# Mutating a minibinder against a Bacteroidales DUF6864 protein

An isoleucine on a β-strand, surrounded by side chains from the binder's second and third helices, stood out at this site on a DUF6864 domain-containing protein from Bacteroidales. The binder was an 87-residue minibinder.

Target sequence: MVDFIESIGDFTILKQSEIIVYNDSEINIELRENDKPLVLKIYFVNKGGRKSSVLEEVNDNTLSLKFVNFEKENSLGGIFEPLRVGILDNGEILYFNCVIYTLNASEGNRLLKYSFLKKK

Starting binder: MLSREDADELVELAERIRNKEDLKRFIDRLDEIIKEDEESGKEKISEEIKNLLKGIKNFFINLYIFWDDERSLEIVRKAREEVKKLR

Backbone model:
Amino acid sequence: MVDFIESIGDFTILKQSEIIVYNDSEINIELRENDKPLVLKIYFVNKGGRKSSVLEEVNDNTLSLKFVNFEKENSLGGIFEPLRVGILDNGEILYFNCVIYTLNASEGNRLLKYSFLKKK
Amino acid sequence: MLSREDADELVELAERIRNKEDLKRFIDRLDEIIKEDEESGKEKISEEIKNLLKGIKNFFINLYIFWDDERSLEIVRKAREEVKKLR
Repeated sequence: MVDFIESIGDFTILKQSEIIVYNDSEINIELRENDKPLVLKIYFVNKGGRKSSVLEEVNDNTLSLKFVNFEKENSLGGIFEPLRVGILDNGEILYFNCVIYTLNASEGNRLLKYSFLKKK
Repeated sequence: MLSREDADELVELAERIRNKEDLKRFIDRLDEIIKEDEESGKEKISEEIKNLLKGIKNFFINLYIFWDDERSLEIVRKAREEVKKLR
């Protein structure tokens, strides 16, 4: 069992990591705190227009988080308000937040820094 | 309404952010102000201002979690303008 050592505001940080997302890639982020891992599928779509994010349920333990029109360099993007993405085995609500940086505008590479949180 | 004393304190704390510890102090104080208003039941802070404070808090929590020295300090400099609107 992993102790929840770090907290900030109302939240305990359960997992924190980062990954480079290449153009047209889908990534799967797993949280193994539950017996059946919770999976968040992340991908980026460029349609032209306003930035948005869309969260959809795929099945009981898998959600899809789509980032729309996050292509502009120097644009600060992400999920700043913690987003409910699941329920832990002990009944606590699981939240997600992230920040997205464009690393190479010509290649469309992005740095996704993310965390999973729970309320204290 | 948010008191002038609390607004000035928050602005001062935001101006002094140079690292994660400074940022935590700002977040903790902002959280205290929100909780004190809610627990008192006096509702001196309007719902509009309280939503602004919560938005600011969540933004700075995000910045705390993903702190990266140079990038984060640049973001703090821009975010201070939002905090100044509290005065």

Besides that isoleucine, Ile8, the target offered acidic Glu6 and Asp10, nonpolar Leu76 and Phe80, and a strand surface around Val99 and Tyr114. All structures and outcomes came from computation, not from experiment. Each trial mutated the baseline, meaning the best binder so far, and its mutations were carried forward only where stated.

## 1. Lys20Ile and Ile61Pro

Lys20Ile removed a helix 2 lysine salt-bridged to target Glu6, and Ile61Pro replaced a helix 3 residue lying against target Ile8. By the model, the variant was much less likely to bind. No reliable pose emerged, plausibly because proline disrupted the main interface helix, although the lost charge may also have mattered.

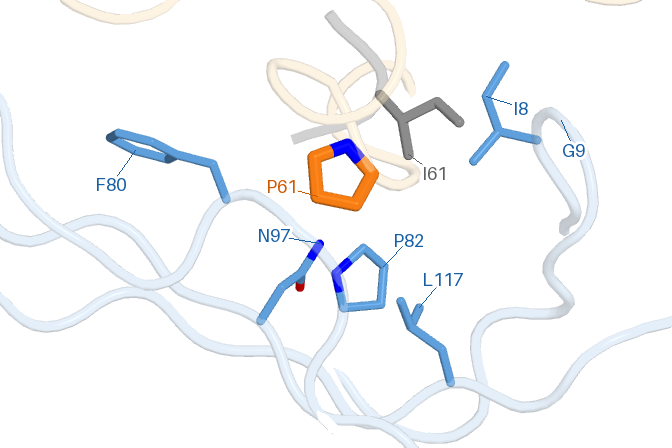
Ile61Pro overlaid on the baseline pose, with the old side chain gray, the new one orange and target residues, including Ile8 and Phe80, blue. These views use one predicted model apiece and draw its polar contacts as dashes; the text follows the consensus of the predictions, so the two can differ.

## 2. Lys24Glu and Tyr64His

Lys24Glu and Tyr64His changed residues that touched target Ile8; the tyrosine also hydrogen-bonded to target Glu6. A much weaker binder was expected, and its placement was uncertain. Glutamate may have been repelled by the nearby target acids, while histidine offered less nonpolar surface than tyrosine.

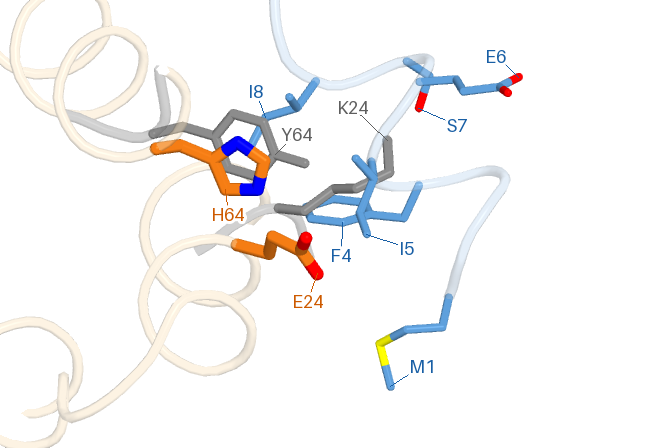
Tyr64His and Lys24Glu with target Glu6, Ser7 and Ile8.

## 3. Phe59Ala, Asn62Gln, Tyr64Arg and Ile65Glu

All four mutations fell in helix 3. Phe59 had contacted target Leu76 and Phe80, Asn62 had hydrogen-bonded to the target backbone at Ile79 and Cys98, and Tyr64 and Ile65 had covered target Ile8. Binding became far less likely in the model, which found no dependable pose. Stripping nonpolar surface while adding charges probably contributed.

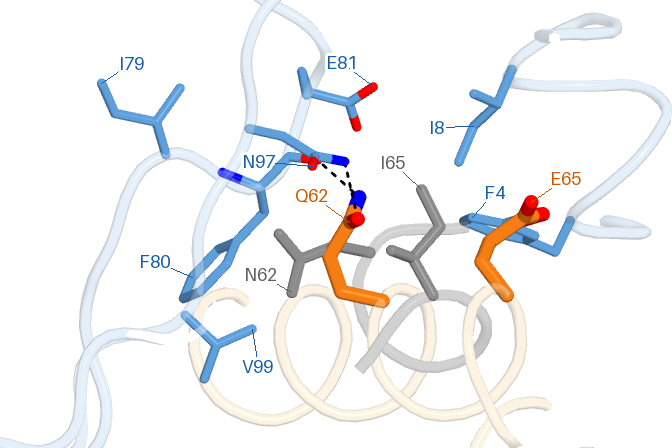
Asn62Gln and Ile65Glu with target Ile8, Phe80 and Asn97.

## 4. Asn58Gly and Ile65Phe

Asn58Gly removed a side chain touching target Glu81 and Pro82. Ile65Phe enlarged one nestled among target Ile8, Ile13, Gln16 and Leu117. The pair was predicted to weaken binding greatly, and the interface was left undefined. Glycine may have loosened helix 3, or the ring may have fitted poorly.

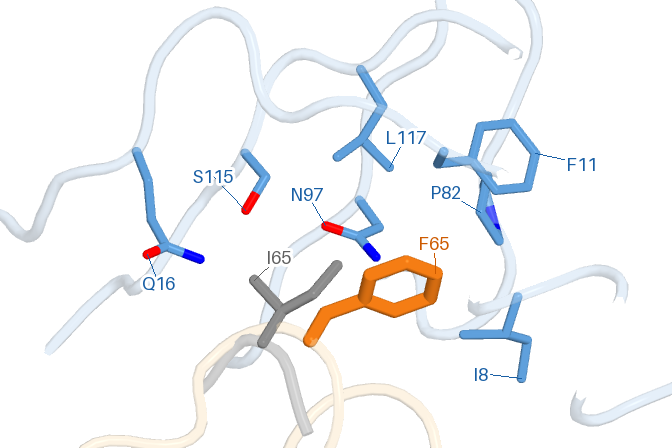
Ile65Phe with target Ile8, Gln16 and Leu117.

## 5. Asn62Phe and Phe66Met

Asn62Phe replaced the amide bonded to the target backbone. Phe66Met replaced a loop ring spanning target Asn97 to Val99 and Lys113 to Ser115. This variant was expected to be a weaker binder. Phe62 touched target Phe80 and Val99 without the old hydrogen bonds, and Met66 lost target Ser115. New backbone hydrogen bonds from binder Met66 and Trp67 to target Lys113 apparently did not compensate.

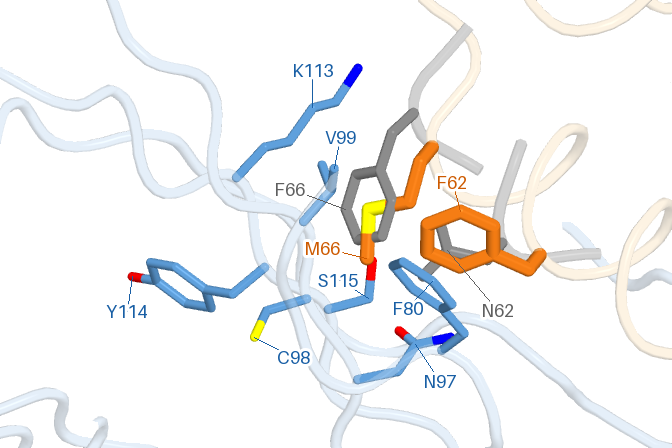
Phe66Met and Asn62Phe with target Phe80, Val99 and Lys113.

## 6. Ile27Phe and Asp68Arg

Ile27Phe enlarged a helix 2 contact with target Ile8, and Asp68Arg reversed a loop charge that only grazed target Lys113. The model rated binding much less likely and could not settle on a pose. Crowding at Ile8 and repulsion from Lys113 were both possible causes.

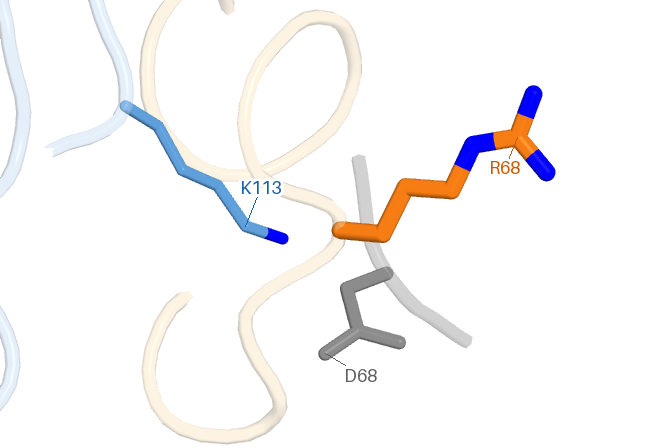
Asp68Arg overlaid on the baseline pose beside target Lys113.

## 7. Lys35Glu and Ile65Phe

Lys35Glu reversed a helix 2 charge paired with target Asp10, while Ile65Phe again altered the contact with target Ile13 and Leu117. Predicted binding was far weaker, with no trustworthy arrangement. As in trial 4, the ring may have been too bulky, but repulsion from Asp10 could not be excluded.

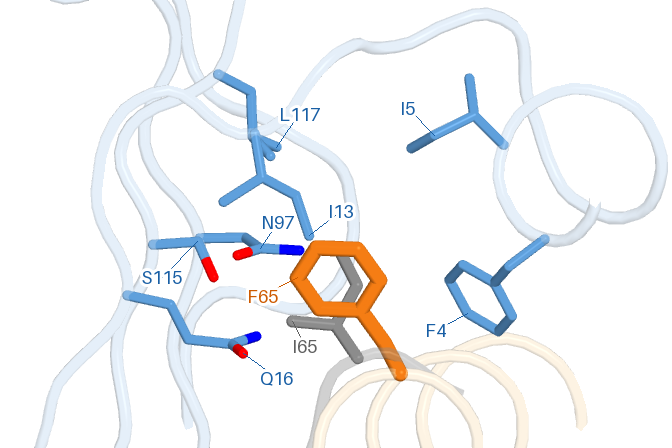
Ile65Phe with target Ile13, Gln16 and Leu117.

## 8. Lys20Glu and Phe66Ile

Lys20Glu made the partner of target Glu6 acidic, and Phe66Ile replaced the ring over target Val99 and Tyr114. The design was much less likely to bind, by the model. Its contacts were unresolved; like charges may have repelled, and branched isoleucine probably covered the strands less well.

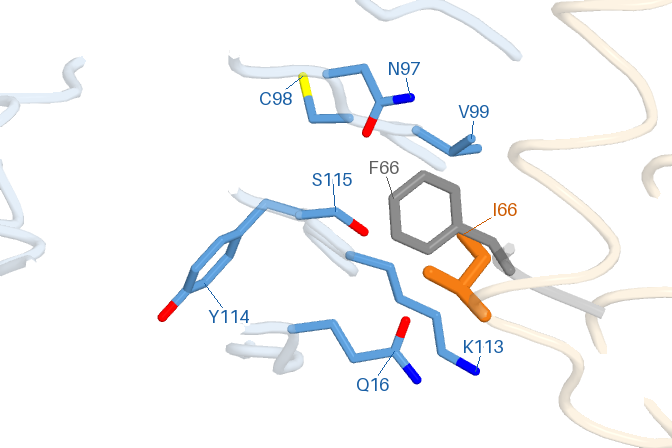
Phe66Ile with target Asn97, Val99 and Tyr114.

## 9. Asn58Arg and Ile65Glu

Asn58Arg lengthened the residue beside target Glu81 and Pro82, and Ile65Glu charged the one against target Ile8, Ile13 and Leu117. The expected result was a far weaker binder. No convincing complex formed, consistent with the cost of burying a carboxylate among nonpolar residues.

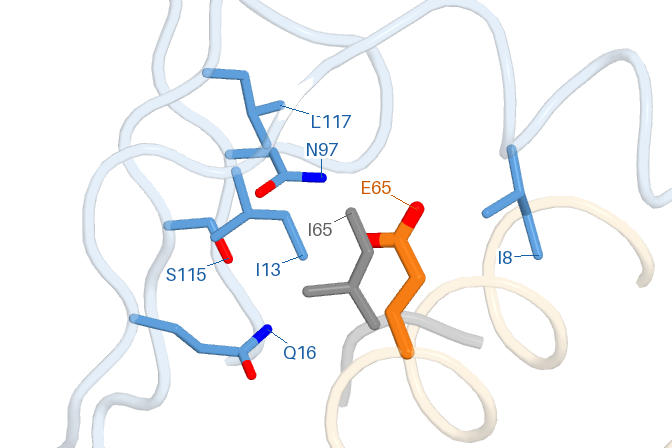
Ile65Glu with target Ile8, Ile13 and Leu117.

## 10. Ile27Ala and Ile75Leu

Ile27Ala shortened a side chain on target Ile8, and Ile75Leu reshaped a helix 4 contact with target Leu76. The modelled likelihood of binding fell sharply, leaving the pose in doubt. Alanine may have uncovered Ile8, although neither mutation was tested alone.

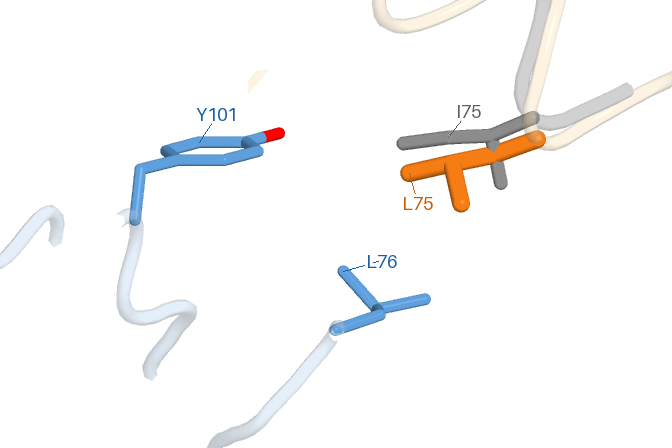
Ile75Leu overlaid on the baseline pose near target Leu76 and Tyr101.

## 11. Tyr64Phe and Phe66Leu

Tyr64Phe deleted the hydroxyl bonded to target Glu6, and Phe66Leu shrank the residue covering the target strands around Val99. Weaker binding was predicted. Phe64 still touched target Glu6 and Ile8 but made no hydrogen bond, while Leu66 gained target Phe80 and lost Lys113 and Ser115. Binder Lys35 also lost its salt bridge. These losses probably outweighed new contacts by binder Trp67 and Asp68.

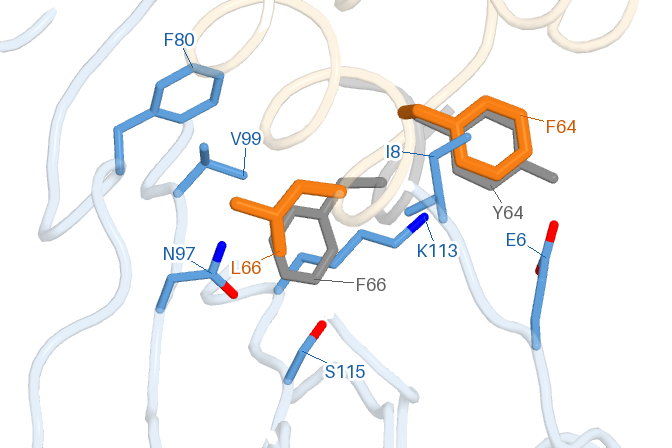
Phe66Leu and Tyr64Phe with target Glu6, Ile8, Phe80 and Val99.

## 12. Lys24Leu and Asp31Ser

In helix 2, Lys24Leu changed a contact with target Ile8, and Asp31Ser removed an acid close to target Asp10. The model judged this variant much less likely to bind and gave no firm placement. Relieving repulsion should have been helpful, so the lost lysine was a plausible but unproven cause.

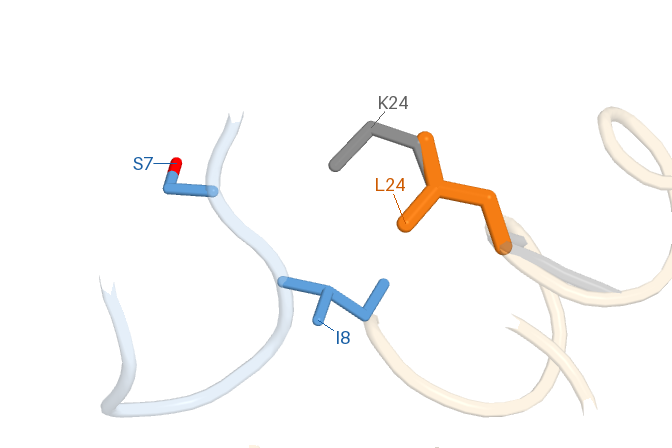
Lys24Leu overlaid on the baseline pose beside target Ser7 and Ile8.

## 13. Phe59Met, Asn62Arg, Phe66Met and Arg71Trp

Phe59Met and Asn62Arg altered neighbours of target Phe80, Phe66Met replaced the ring on the strands, and Arg71Trp changed a helix 4 contact with target Tyr101. Together they gave a much weaker predicted binder with no clear pose. Losing both rings or crowding position 62 might have been responsible.

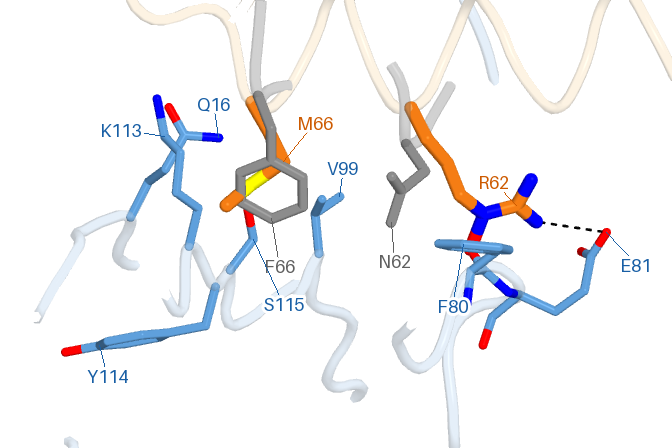
Phe66Met and Asn62Arg with target Phe80, Val99 and Tyr114.

## 14. Asp31Thr and Asn62Ser

Asp31Thr neutralized the acid near target Asp10, and Asn62Ser shortened the residue bonded to target Ile79 and Cys98. The variant was expected to be a stronger binder and became the baseline.

Thr31 rested against target Gly9 and Asp10, and Ser62 hydrogen-bonded to target Asn97 and the Phe80 backbone. Binder Lys24 and Asp28 gained hydrogen bonds to the target backbone at Ser7 and Gly9, respectively, although Lys35 lost its salt bridge. Less repulsion and a smaller residue at 62 may have let the helices seat more closely.

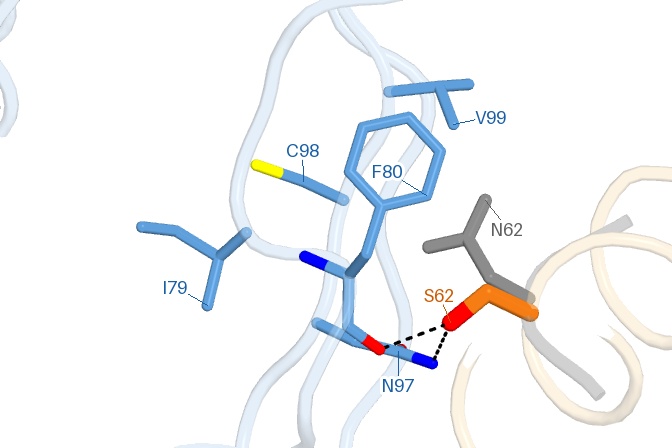
Asn62Ser with target Ile79, Phe80, Asn97 and Cys98.

## 15. Ile61Tyr and Ser62Ile

Ile61Tyr enlarged a contact with target Ile8 and Phe11, and Ser62Ile removed the hydroxyl near target Phe80 and Asn97. Binding was computed to be far less likely. The pose was indeterminate, perhaps because adjacent bulky residues could not fit so near the target backbone.

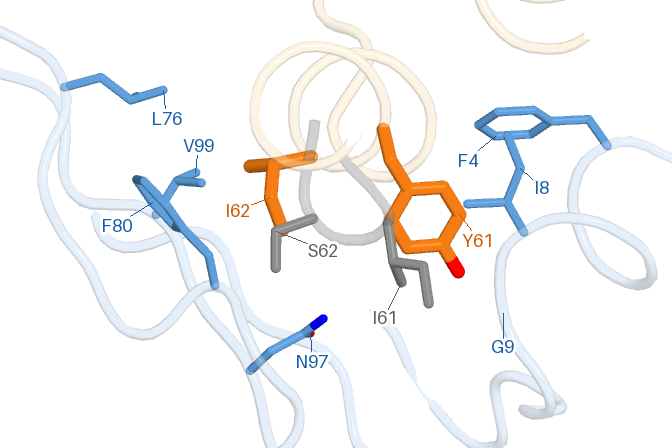
Ser62Ile and Ile61Tyr with target Ile8, Phe80 and Asn97.

## 16. Asn51Arg, Ile61Arg, Asp69Gly and Ile75Trp

Asn51Arg in helix 3 and Asp69Gly in a loop changed residues without persistent target contacts. Ile61Arg replaced the neighbour of target Ile8 and Phe11, and Ile75Trp one that now only brushed target Leu76. By the model, this design was more likely to bind, and all four mutations entered the baseline.

Arg61 kept the isoleucine's contacts, reached target Pro82 and hydrogen-bonded to the Phe80 backbone, while binder Ser62 let go of Phe80. Trp75 lay against Leu76; Arg51 and Gly69 remained unengaged. Arginine's long stem and polar tip, and the broad indole, plausibly helped, though their effects were not separated.

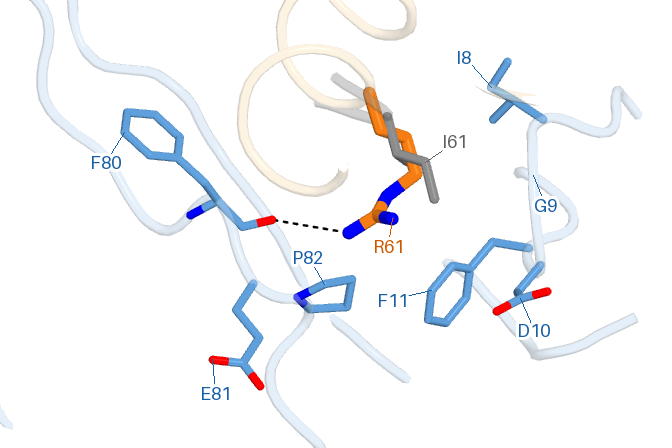
Ile61Arg with target Ile8, Phe11, Phe80 and Pro82.

## 17. Thr31Asp and Arg61Ile

Thr31Asp and Arg61Ile restored starting residues where threonine had touched target Gly9 and Asp10 and arginine had bridged target Ile8 and Phe80. A weaker binder was expected. Asp31 again faced a like charge, Ile61 touched only Ile8, and binder Lys24 and Asp28 lost their hydrogen bonds. The return of the Lys35 salt bridge seemed insufficient, supporting Thr31 and Arg61 as a pair.

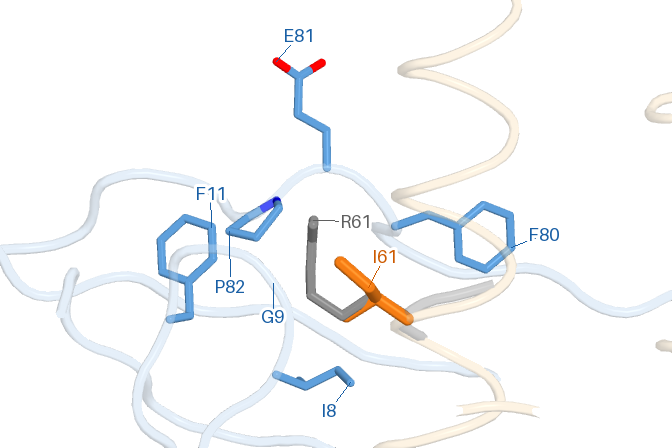
Arg61Ile with target Ile8, Phe11 and Phe80.

## 18. Arg25Lys and Ser46Pro

Arg25Lys in helix 2 and Ser46Pro in a loop affected residues with no lasting target contact. The model found binding much less likely. Neither new residue engaged the target, but binder Lys57 lost its salt bridge to target Asp10, and Arg61 its hydrogen bond to target Phe80. Contacts at the mutated positions did not explain the result; proline may have shifted the helices.

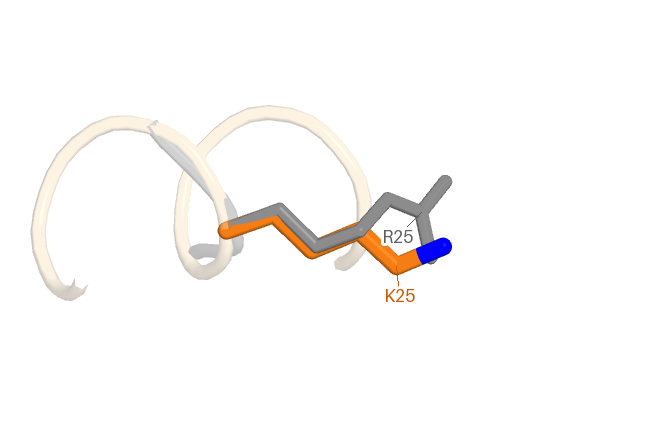
Arg25Lys, with the baseline binder overlaid on the new pose and no target residue near enough to draw.

## 19. Lys24Arg, Tyr64Arg, Ile65Val and Arg71Val

Lys24Arg, Tyr64Arg and Ile65Val changed residues surrounding target Ile8, and Arg71Val shortened the one on target Tyr101. The variant was expected to bind far more weakly and could not be placed reliably. Disturbed packing around Ile8 was one likely contributor.

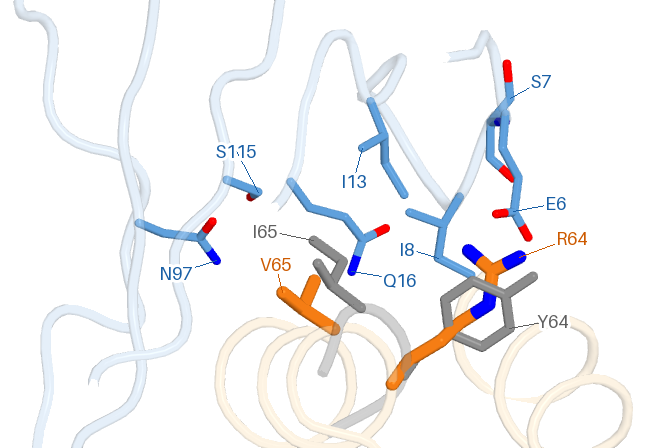
Ile65Val and Tyr64Arg overlaid on the baseline pose near target Glu6, Ile8 and Ile13.

## The final design and what the predictions favored

The best design came from trial 16 and was expected to be a much stronger binder than the start. It carried Asp31Thr, Asn51Arg, Ile61Arg, Asn62Ser, Asp69Gly and Ile75Trp.

Final binder: MLSREDADELVELAERIRNKEDLKRFIDRLTEIIKEDEESGKEKISEEIKRLLKGIKNFFRSLYIFWDGERSLEWVRKAREEVKKLR

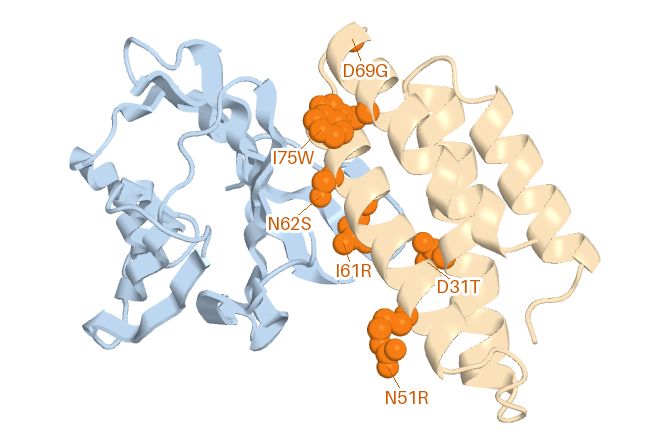
The final complex, with the target pale blue, the binder pale orange and side chains differing from the start as orange spheres.

Because mutations always came in groups, preferences at single positions remained inferences. The predictions favored enclosing target Ile8 with binder Lys24, Ile27, Tyr64 and Ile65, keeping the tyrosine hydroxyl for target Glu6. They favored a long, polar-tipped Arg61 reaching the target's Phe80 loop, and a small polar residue at 62. Aromatic side chains suited the other nonpolar surfaces: Phe66 on the target strands, and Phe59 and Trp75 on target Leu76. Beside target Asp10, the preferred arrangement was neutral Thr31 with positive Lys57.

The predictions disfavored variants that placed acids near target Glu6 or Asp10, charge or a ring at binder position 65, bulk at 62, or nonaromatic residues at 66. The same held for variants with proline or glycine in helix 3, or with proline at loop position 46.